# A nanobody against ribosomal protein bL17

Target, the bacterial large ribosomal subunit protein bL17: MRHKNGYRKLGRTSSHRAALLKNLTIAIVKNGKIETTLEKAKELRSYVEKLITRARKGDFNAHKFVFAALQDKEATNMLVNEVAPKFATKNGGYTRIIKTRTRRGDAAEMAYIELINE

Starting nanobody (VHH): EVQLLESGGGEVQPGGSLRLSCAASGFTFSNYFMSWYRQAPGKQREWVSTIASSGSTKYAESVKGRFTISRDNAKNTLYLQMSSLRAEDTAVYYCAKDVWYGGGGDPEDYAYWGQGTLVTVKP

Computed backbone of the complex, before any changes:
């Protein structure tokens, strides 16, 4: 039995990955949902829900944490003041992923990821 | 629409006390950080105090120990209890919503604020 590095092509620098997740999270916060590949939607769900869990504390440290992640004042205020309070009594389950289509050309599975609106 | 209505201003002697109120409507008050700002004649508007939705508070150094911010979420009302008032506290006081706290009340962070209430501390 031997292991080779054939599956180690995960690829992205931490700064590139952080910028991608930041920008997509800002889009979800401002628009309520985005369409992306199913694989990206799954990754983004974990990231967004971690931010919401921290943000629903509603204190100054929650603002600081969210702003450090998003670096966008409007998105930070929306997440902390509008989005997170809706989930004050929940532990997770703030988003849903809905498969939409298979994209032409590369056959990528597409999905919406959206904030659950109650 | 968002509405913020400040009240409780007036004239007071040095060392006196006043309580300002801000009646809020048009949004879910309990979800938002709320702030007081003030503007003296000929000066830029400055941050006074912020209360988080959690109830945590922060104050400008110039008012610590003399002013107390509070909120009543059942009445959608923000308060500022001012005591030991000084001449330099003379200003129009503004209630503000949706203010991102940026370490001392950056005026560009204002989303909505009211018409203000005048506090005059006699010389």
């Amino acid at each position: 039995m031997r292991h080779k590095n054939g599956y180690r092509k995960l690829g992205r620098t931490s700064s590139h990955r952080a910028a991608l997740l930041k920008n997509l999270t800002i889009a979800i916060v401002k628009n309520g949902k985005i369409e992306t590949t199913l694989e990206k939607a799954k990754e983004l769900r974990s990231y967004v829900e971690k931010l919401i869990t921290r943000a629903r504390k509603g204190d100054f440290n929650a603002h600081k944490f969210v702003f450090a992640a998003l670096q966008d004042k409007e998105a930070t205020n929306m997440l902390v003041n509008e989005v997170a309070p809706k989930f004050a009594t929940k532990n997770g389950g703030y988003t849903r992923i809905i498969k939409t289509r298979t994209r032409r050309g590369d056959a990528a599975e597409m999905a919406y990821i959206e904030l659950i609106n109650e | 629409e968002v509405q913020l209505l400040e009240s409780g201003g007036g004239e007071v002697q040095p060392g006196g006390s006043l309580r300002l109120s801000c009646a809020a409507s048009g949004f879910t008050f309990s979800n938002y950080f709320m702030s007081w700002y003030r503007q003296a004649p000929g000066k830029q508007r400055e941050w006074v105090s912020t209360i988080a939705s959690s109830g945590s508070t922060k104050y400008a150094e110039s008012v610590k120990g003399r002013f107390t911010i509070s909120r009543d979420n059942a009445k959608n009302t923000l308060y500022l209890q001012m005591s030991s008032l000084r001449a330099e506290d003379t200003a129009v006081y503004y209630c503000a919503k949706d203010v991102w706290y940026g370490g001392g009340g950056d005026p560009e962070d204002y989303a909505y604020w009211g018409q203000g209430t005048l506090v005059t501390v006699k010389p």

The site comprised a short target loop, G58–D59–F60, and the helical surface around it. F60, H63 and F67 offered rings for packing, while K73, T76, N77, N81 and E82 formed a more polar stretch. In the starting complex, the nanobody gathered CDR2 and F33 around the loop, placed Y32 against target N81 and E82, and laid W100 of CDR3 across target H63, F67, K73 and T76.

All structures and outcomes described here were computed, and none was measured. Residues are numbered sequentially along each chain, without an antibody numbering scheme. Each mutant was compared with the parent sequence, meaning the best design up to that point.

## Y32A and D109I

The mutant carrying Y32A in CDR1 and D109I in CDR3 scored below the parent sequence. Y32 had rested against target N81 and E82 and hydrogen-bonded to the latter, whereas alanine only grazed N81. Isoleucine gave up the salt bridge from D109 to target K73 and found no lasting contact. Either loss could have been responsible.

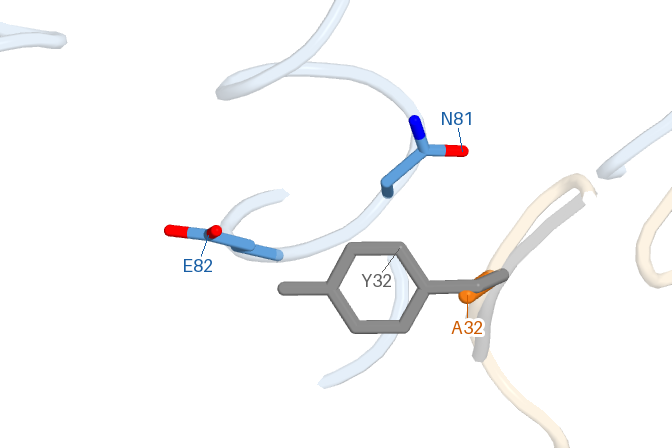
Y32A beside target N81 and E82, with the old side chain in gray, the new one in orange and target residues in blue. Only one of the repeated predictions is pictured each time, with dashes for its possible hydrogen bonds; the text goes by what most predictions agree on, which may be fewer bonds.

## Y32V and T57Q

Pairing Y32V with T57Q in CDR2 was predicted to destabilize the complex. Valine still reached target N81 but had no hydroxyl to offer E82, and binder W100 shifted from target F67 and K73 toward F60. Binder residue 57 remained at the fringe of the interface. The result suggested that a small hydrophobic group could not replace the tyrosine.

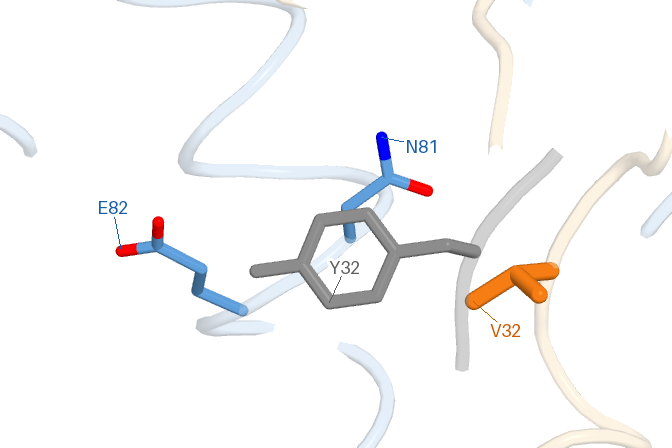
Y32V with target N81 and E82.

## S54Y and K58S

With S54Y and K58S, both in CDR2, the nanobody scored far below the parent sequence. S54 had formed two hydrogen bonds to the backbone of target G58, and binder K58 had lain against target F60. The mutant could not be placed reliably, so its contacts were unknown. A bulky ring may have crowded the loop, or the shorter residue 58 may have left F60 less covered.

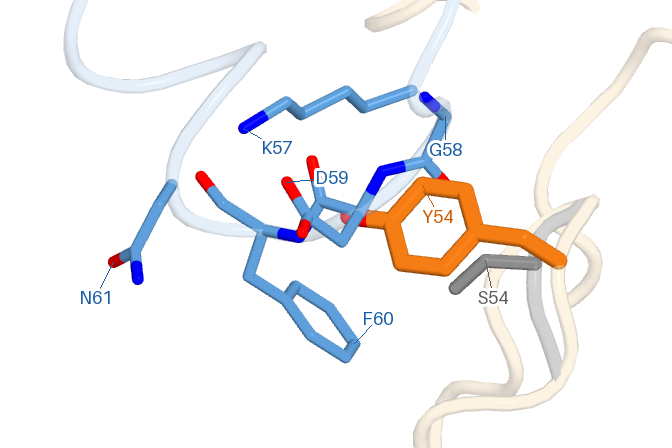
S54Y overlaid on the parent pose, with target K57, G58, D59, F60 and N61.

## A52S and Y101F

Substitutions A52S in CDR2 and Y101F in CDR3 gave a mutant that scored below the parent sequence. Serine preserved the contact with target F60 and added a hydrogen bond to the G58 backbone. The ring at binder position 101, however, left F60 for target H63, F67 and K73. The extra bond apparently did not compensate for the altered packing around F60.

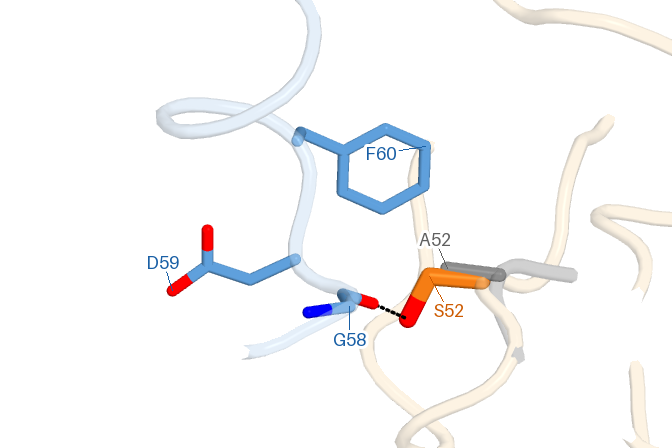
A52S beside target G58, D59 and F60.

## D98E and W100Y

Together, the CDR3 substitutions D98E and W100Y were predicted to stabilize the complex, and both were carried forward. D98 had held a negative charge near target E82. Glutamate, though equally charged, avoided that approach and lightly touched target N81. Tyrosine retained the tryptophan's contacts with target H63, F67 and T76, exchanging K73 for N77. Binder N31 and V99 also gained hydrogen bonds to target N81. Reduced repulsion and a better-seated CDR3 were both plausible causes.

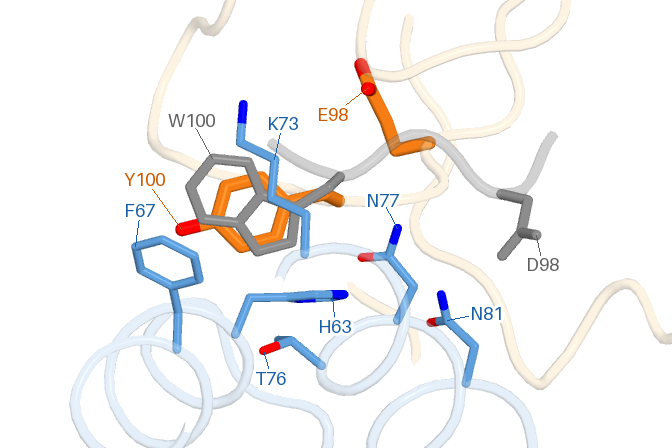
W100Y and D98E with target H63, F67, K73, T76, N77 and N81.

## E98D and Y110E

The reversion E98D, combined with Y110E in CDR3, scored far below the new parent sequence. Y110 had both packed against target K73 and hydrogen-bonded to it, but glutamate made no persistent contact despite its complementary charge. Aspartate at position 98 merely brushed target N77, and the recently acquired hydrogen bonds to target N81 disappeared. Either substitution could have unsettled the loop.

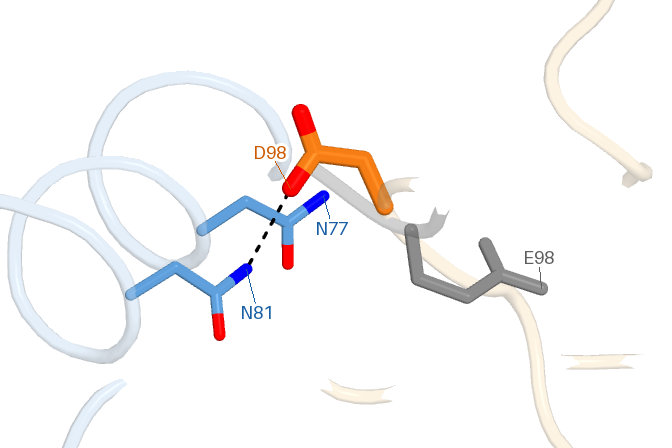
E98D near target N77 and N81, with the parent nanobody overlaid on the mutant pose.

## F33Q and T50L

Introducing F33Q in CDR1 and T50L in CDR2 was predicted to destabilize the complex severely. F33 had spanned target G58, D59, F60 and H63, with T50 also touching F60. No dependable arrangement emerged for the mutant. Flexible, polar glutamine was probably a poor replacement for a broad aromatic face, although the larger leucine might also have obstructed F60.

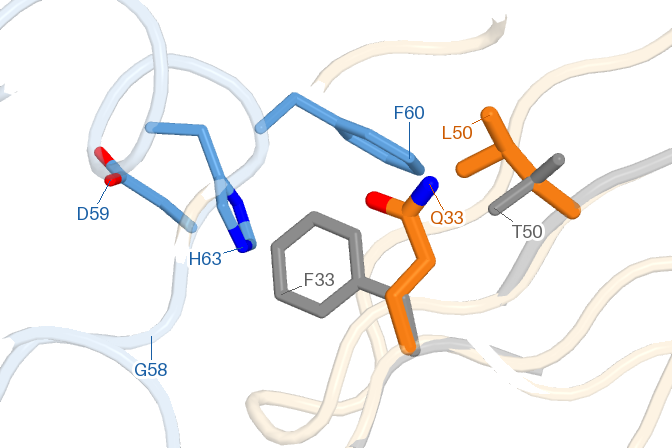
F33Q and T50L overlaid on the parent pose, with target G58, D59, F60 and H63.

## K58L and Y100W

The mutant with K58L and Y100W scored far below the parent sequence. Leucine lay against target F60 as lysine had. Tryptophan kept all of the tyrosine's partners and added target K73. The contacts therefore did not explain the decline, and reaching more of the target proved no guarantee of a better result.

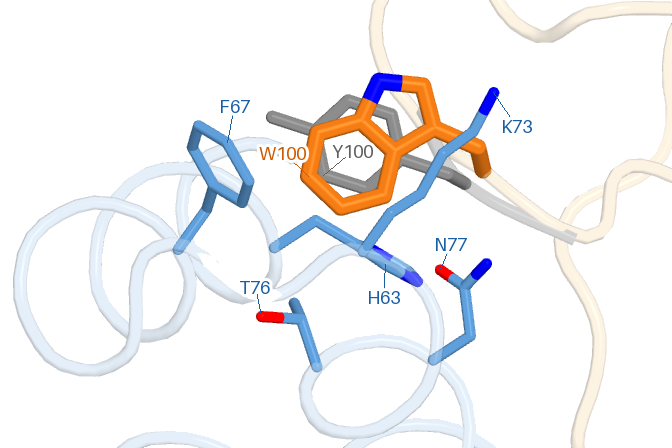
Y100W among target H63, F67, K73, T76 and N77.

## T57M and V99H

For T57M in CDR2 with V99H in CDR3, the prediction was a large destabilization. Methionine, like threonine, hardly met target F60. V99 had packed against target N77 and made a backbone hydrogen bond to N81, whereas histidine made only a backbone bond to N77. Binder Y100 also lost target H63, and binder K58 came near the like charge of target K64. The larger, more polar histidine may have displaced CDR3.

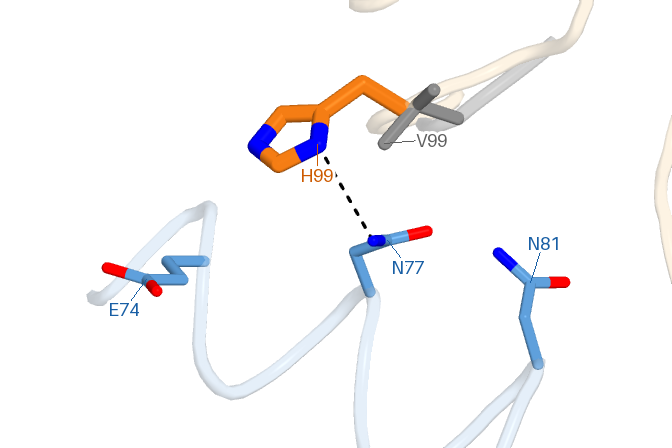
V99H with target E74, N77 and N81.

## T57A and Y100W

When T57A accompanied Y100W, the mutant scored below the parent sequence. Neither position changed partners, but binder S53 traded its hydrogen bond to target G58 for simple packing, and S54 ceased to pack there. A second decline with tryptophan, under a different companion substitution, suggested that tyrosine suited position 100 better.

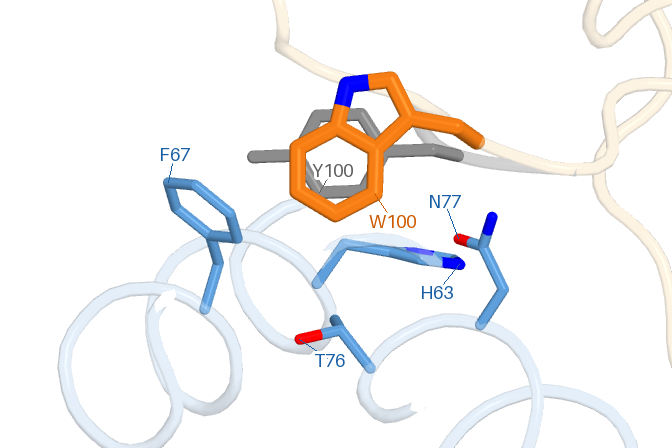
Y100W against target H63, F67, T76 and N77.

## E98V and Y101F

The CDR3 mutant with E98V and Y101F scored above the parent sequence and replaced it. Valine, like glutamate, only skimmed target N81. Phenylalanine gave up packing on target H63 but stayed on F60, which it had left when paired with A52S. No new contact accounted for the gain. One possibility was that shedding a carboxylate and a hydroxyl lowered the cost of removing water from the interface.

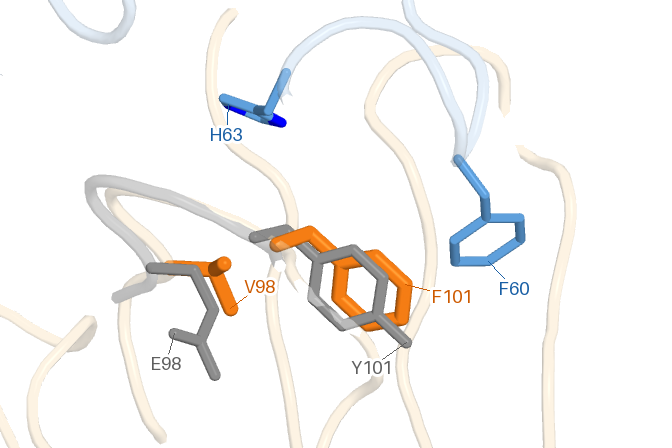
Y101F and E98V, shown with target F60 and H63.

## Y32W and D109Q

Y32W together with D109Q was predicted to destabilize the complex strongly. Tryptophan spread over target N77, N81 and E82 but lacked the tyrosine's hydrogen bond to E82. In CDR3, V99 lost a backbone hydrogen bond to target H63, and Y100 lost target F67. Binder residue 109 had no stable contact in either this parent or the mutant, making the larger ring the likelier cause.

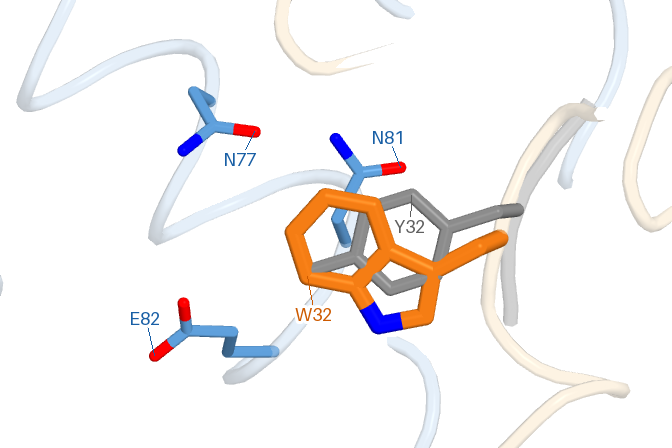
Y32W beside target N77, N81 and E82.

## S53R and A111G

With S53R in CDR2 and A111G in CDR3, the mutant scored above the parent sequence, and both substitutions were kept. Serine had hydrogen-bonded only to the backbone of target G58. Arginine held G58 through its own backbone, reached the backbones of target A55 and V80, and packed against G58 and P85. Its long side chain ends in several hydrogen-bond donors, a good match for exposed carbonyls. Binder F101 also gained a backbone bond to target H63. Binder residue 111 made no regular contact in either form, though glycine could have helped indirectly.

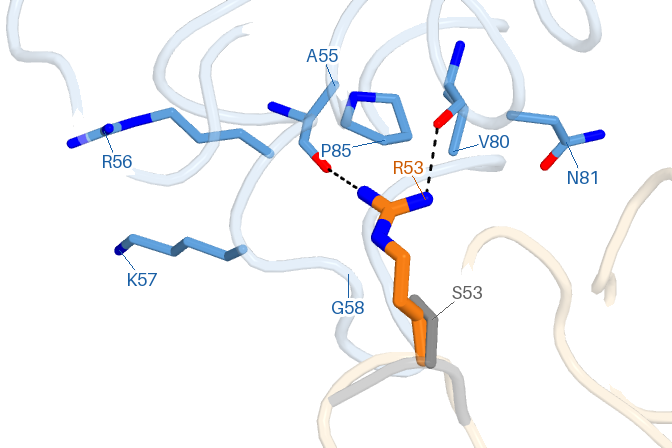
S53R with target A55, R56, K57, G58, V80, N81 and P85.

## A52S and K58L

Combining A52S and K58L in CDR2 produced a mutant that scored far below the parent sequence. Both positions still touched target F60, and serine added contact with D59 and a hydrogen bond to the G58 backbone. These contacts gave no evident reason for the fall. Burying a hydroxyl may have been costly, or branched leucine may have fitted the ring less well than flexible lysine.

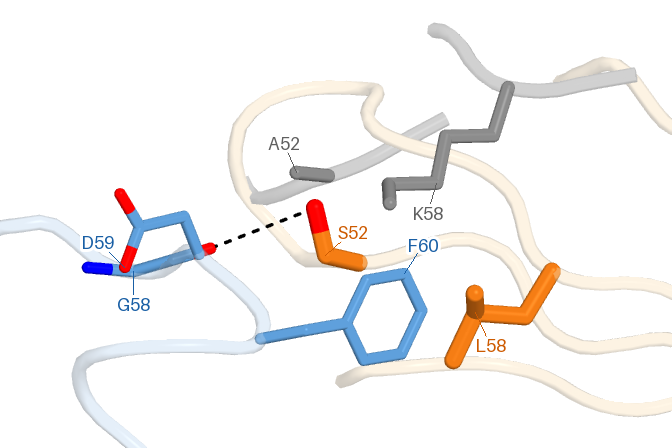
A52S and K58L around target G58, D59 and F60.

## S56N and Y100E

S56N in CDR2 and Y100E in CDR3 were predicted to destabilize the complex greatly. Asparagine maintained the serine's contact with target F60. Glutamate kept only target K73, abandoning H63, F67 and T76. Its neighbors V99 and F101 each lost a backbone hydrogen bond, and F101 slid from target F60 to H63. An opposite charge near K73 seemed unable to replace an aromatic surface.

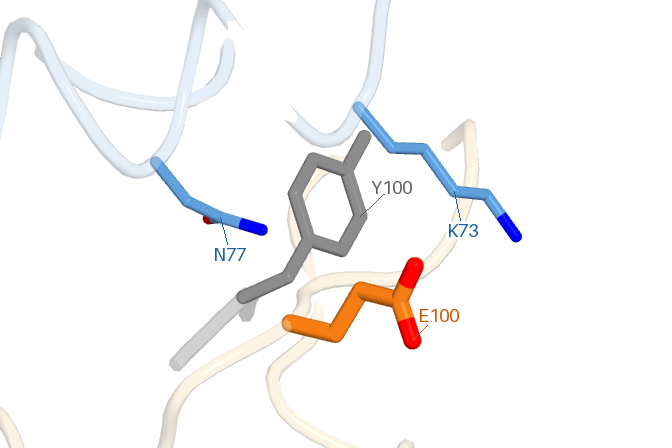
Y100E near target K73 and N77, with the parent nanobody overlaid on the mutant pose.

## K58L and Y100W in a later parent

Repeated in the background containing R53, V98, F101 and G111, the pair K58L and Y100W again scored far below the parent sequence. Both positions retained their target partners, and only the backbone hydrogen bond from binder F101 to target H63 was lost. That change hardly explained so large an effect, which may have reflected finer differences in shape.

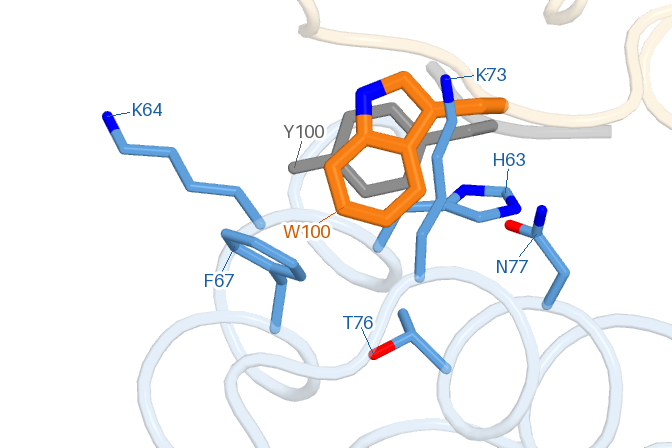
Y100W with target H63, K64, F67, K73, T76 and N77.

## The resulting nanobody

The best design carried S53R, D98V (by way of glutamate), W100Y, Y101F and A111G. It scored far above the starting nanobody, and its interface was predicted with confidence.

Final sequence: EVQLLESGGGEVQPGGSLRLSCAASGFTFSNYFMSWYRQAPGKQREWVSTIARSGSTKYAESVKGRFTISRDNAKNTLYLQMSSLRAEDTAVYYCAKVVYFGGGGDPEDYGYWGQGTLVTVKP

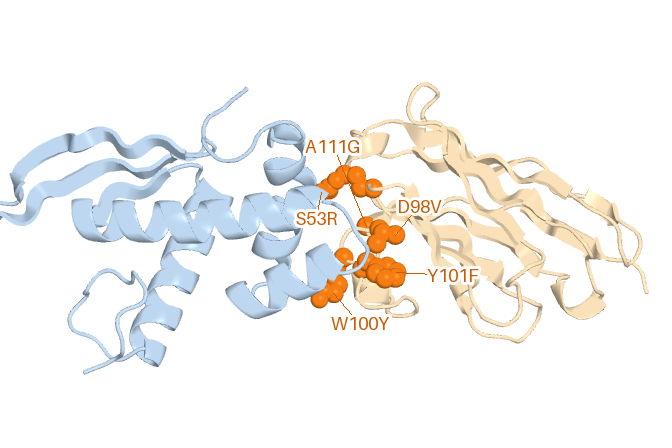
The whole final complex, with bL17 in pale blue, the nanobody in pale orange and side chains that differ from the start as orange spheres.

## What bL17 asked of a binder

The predictions favored enclosing target F60 with binder F33, T50, A52, S56, K58 and F101. Beside this cluster, they favored a small serine at position 54 against the backbone of target G58, and an arginine at 53 reaching the backbones of target A55 and V80. On the helical surface, tyrosine was preferred twice: at 100 to cover target H63, F67, K73 and T76, and at 32 to hydrogen-bond to target E82. Uncharged valine suited position 98, while hydrogen bonds from binder N31, V99 and F101 secured target N81 and H63.

Because substitutions came in pairs, these individual preferences remained inferences. The predictions disfavored mutants that lost the ring at binder position 32, 33, 100 or 110, enlarged Y32 or Y100 to tryptophan, added bulk at 54 or 99, put serine at 52, or replaced K58. Aspartate at 98, which could approach target E82, also appeared best avoided.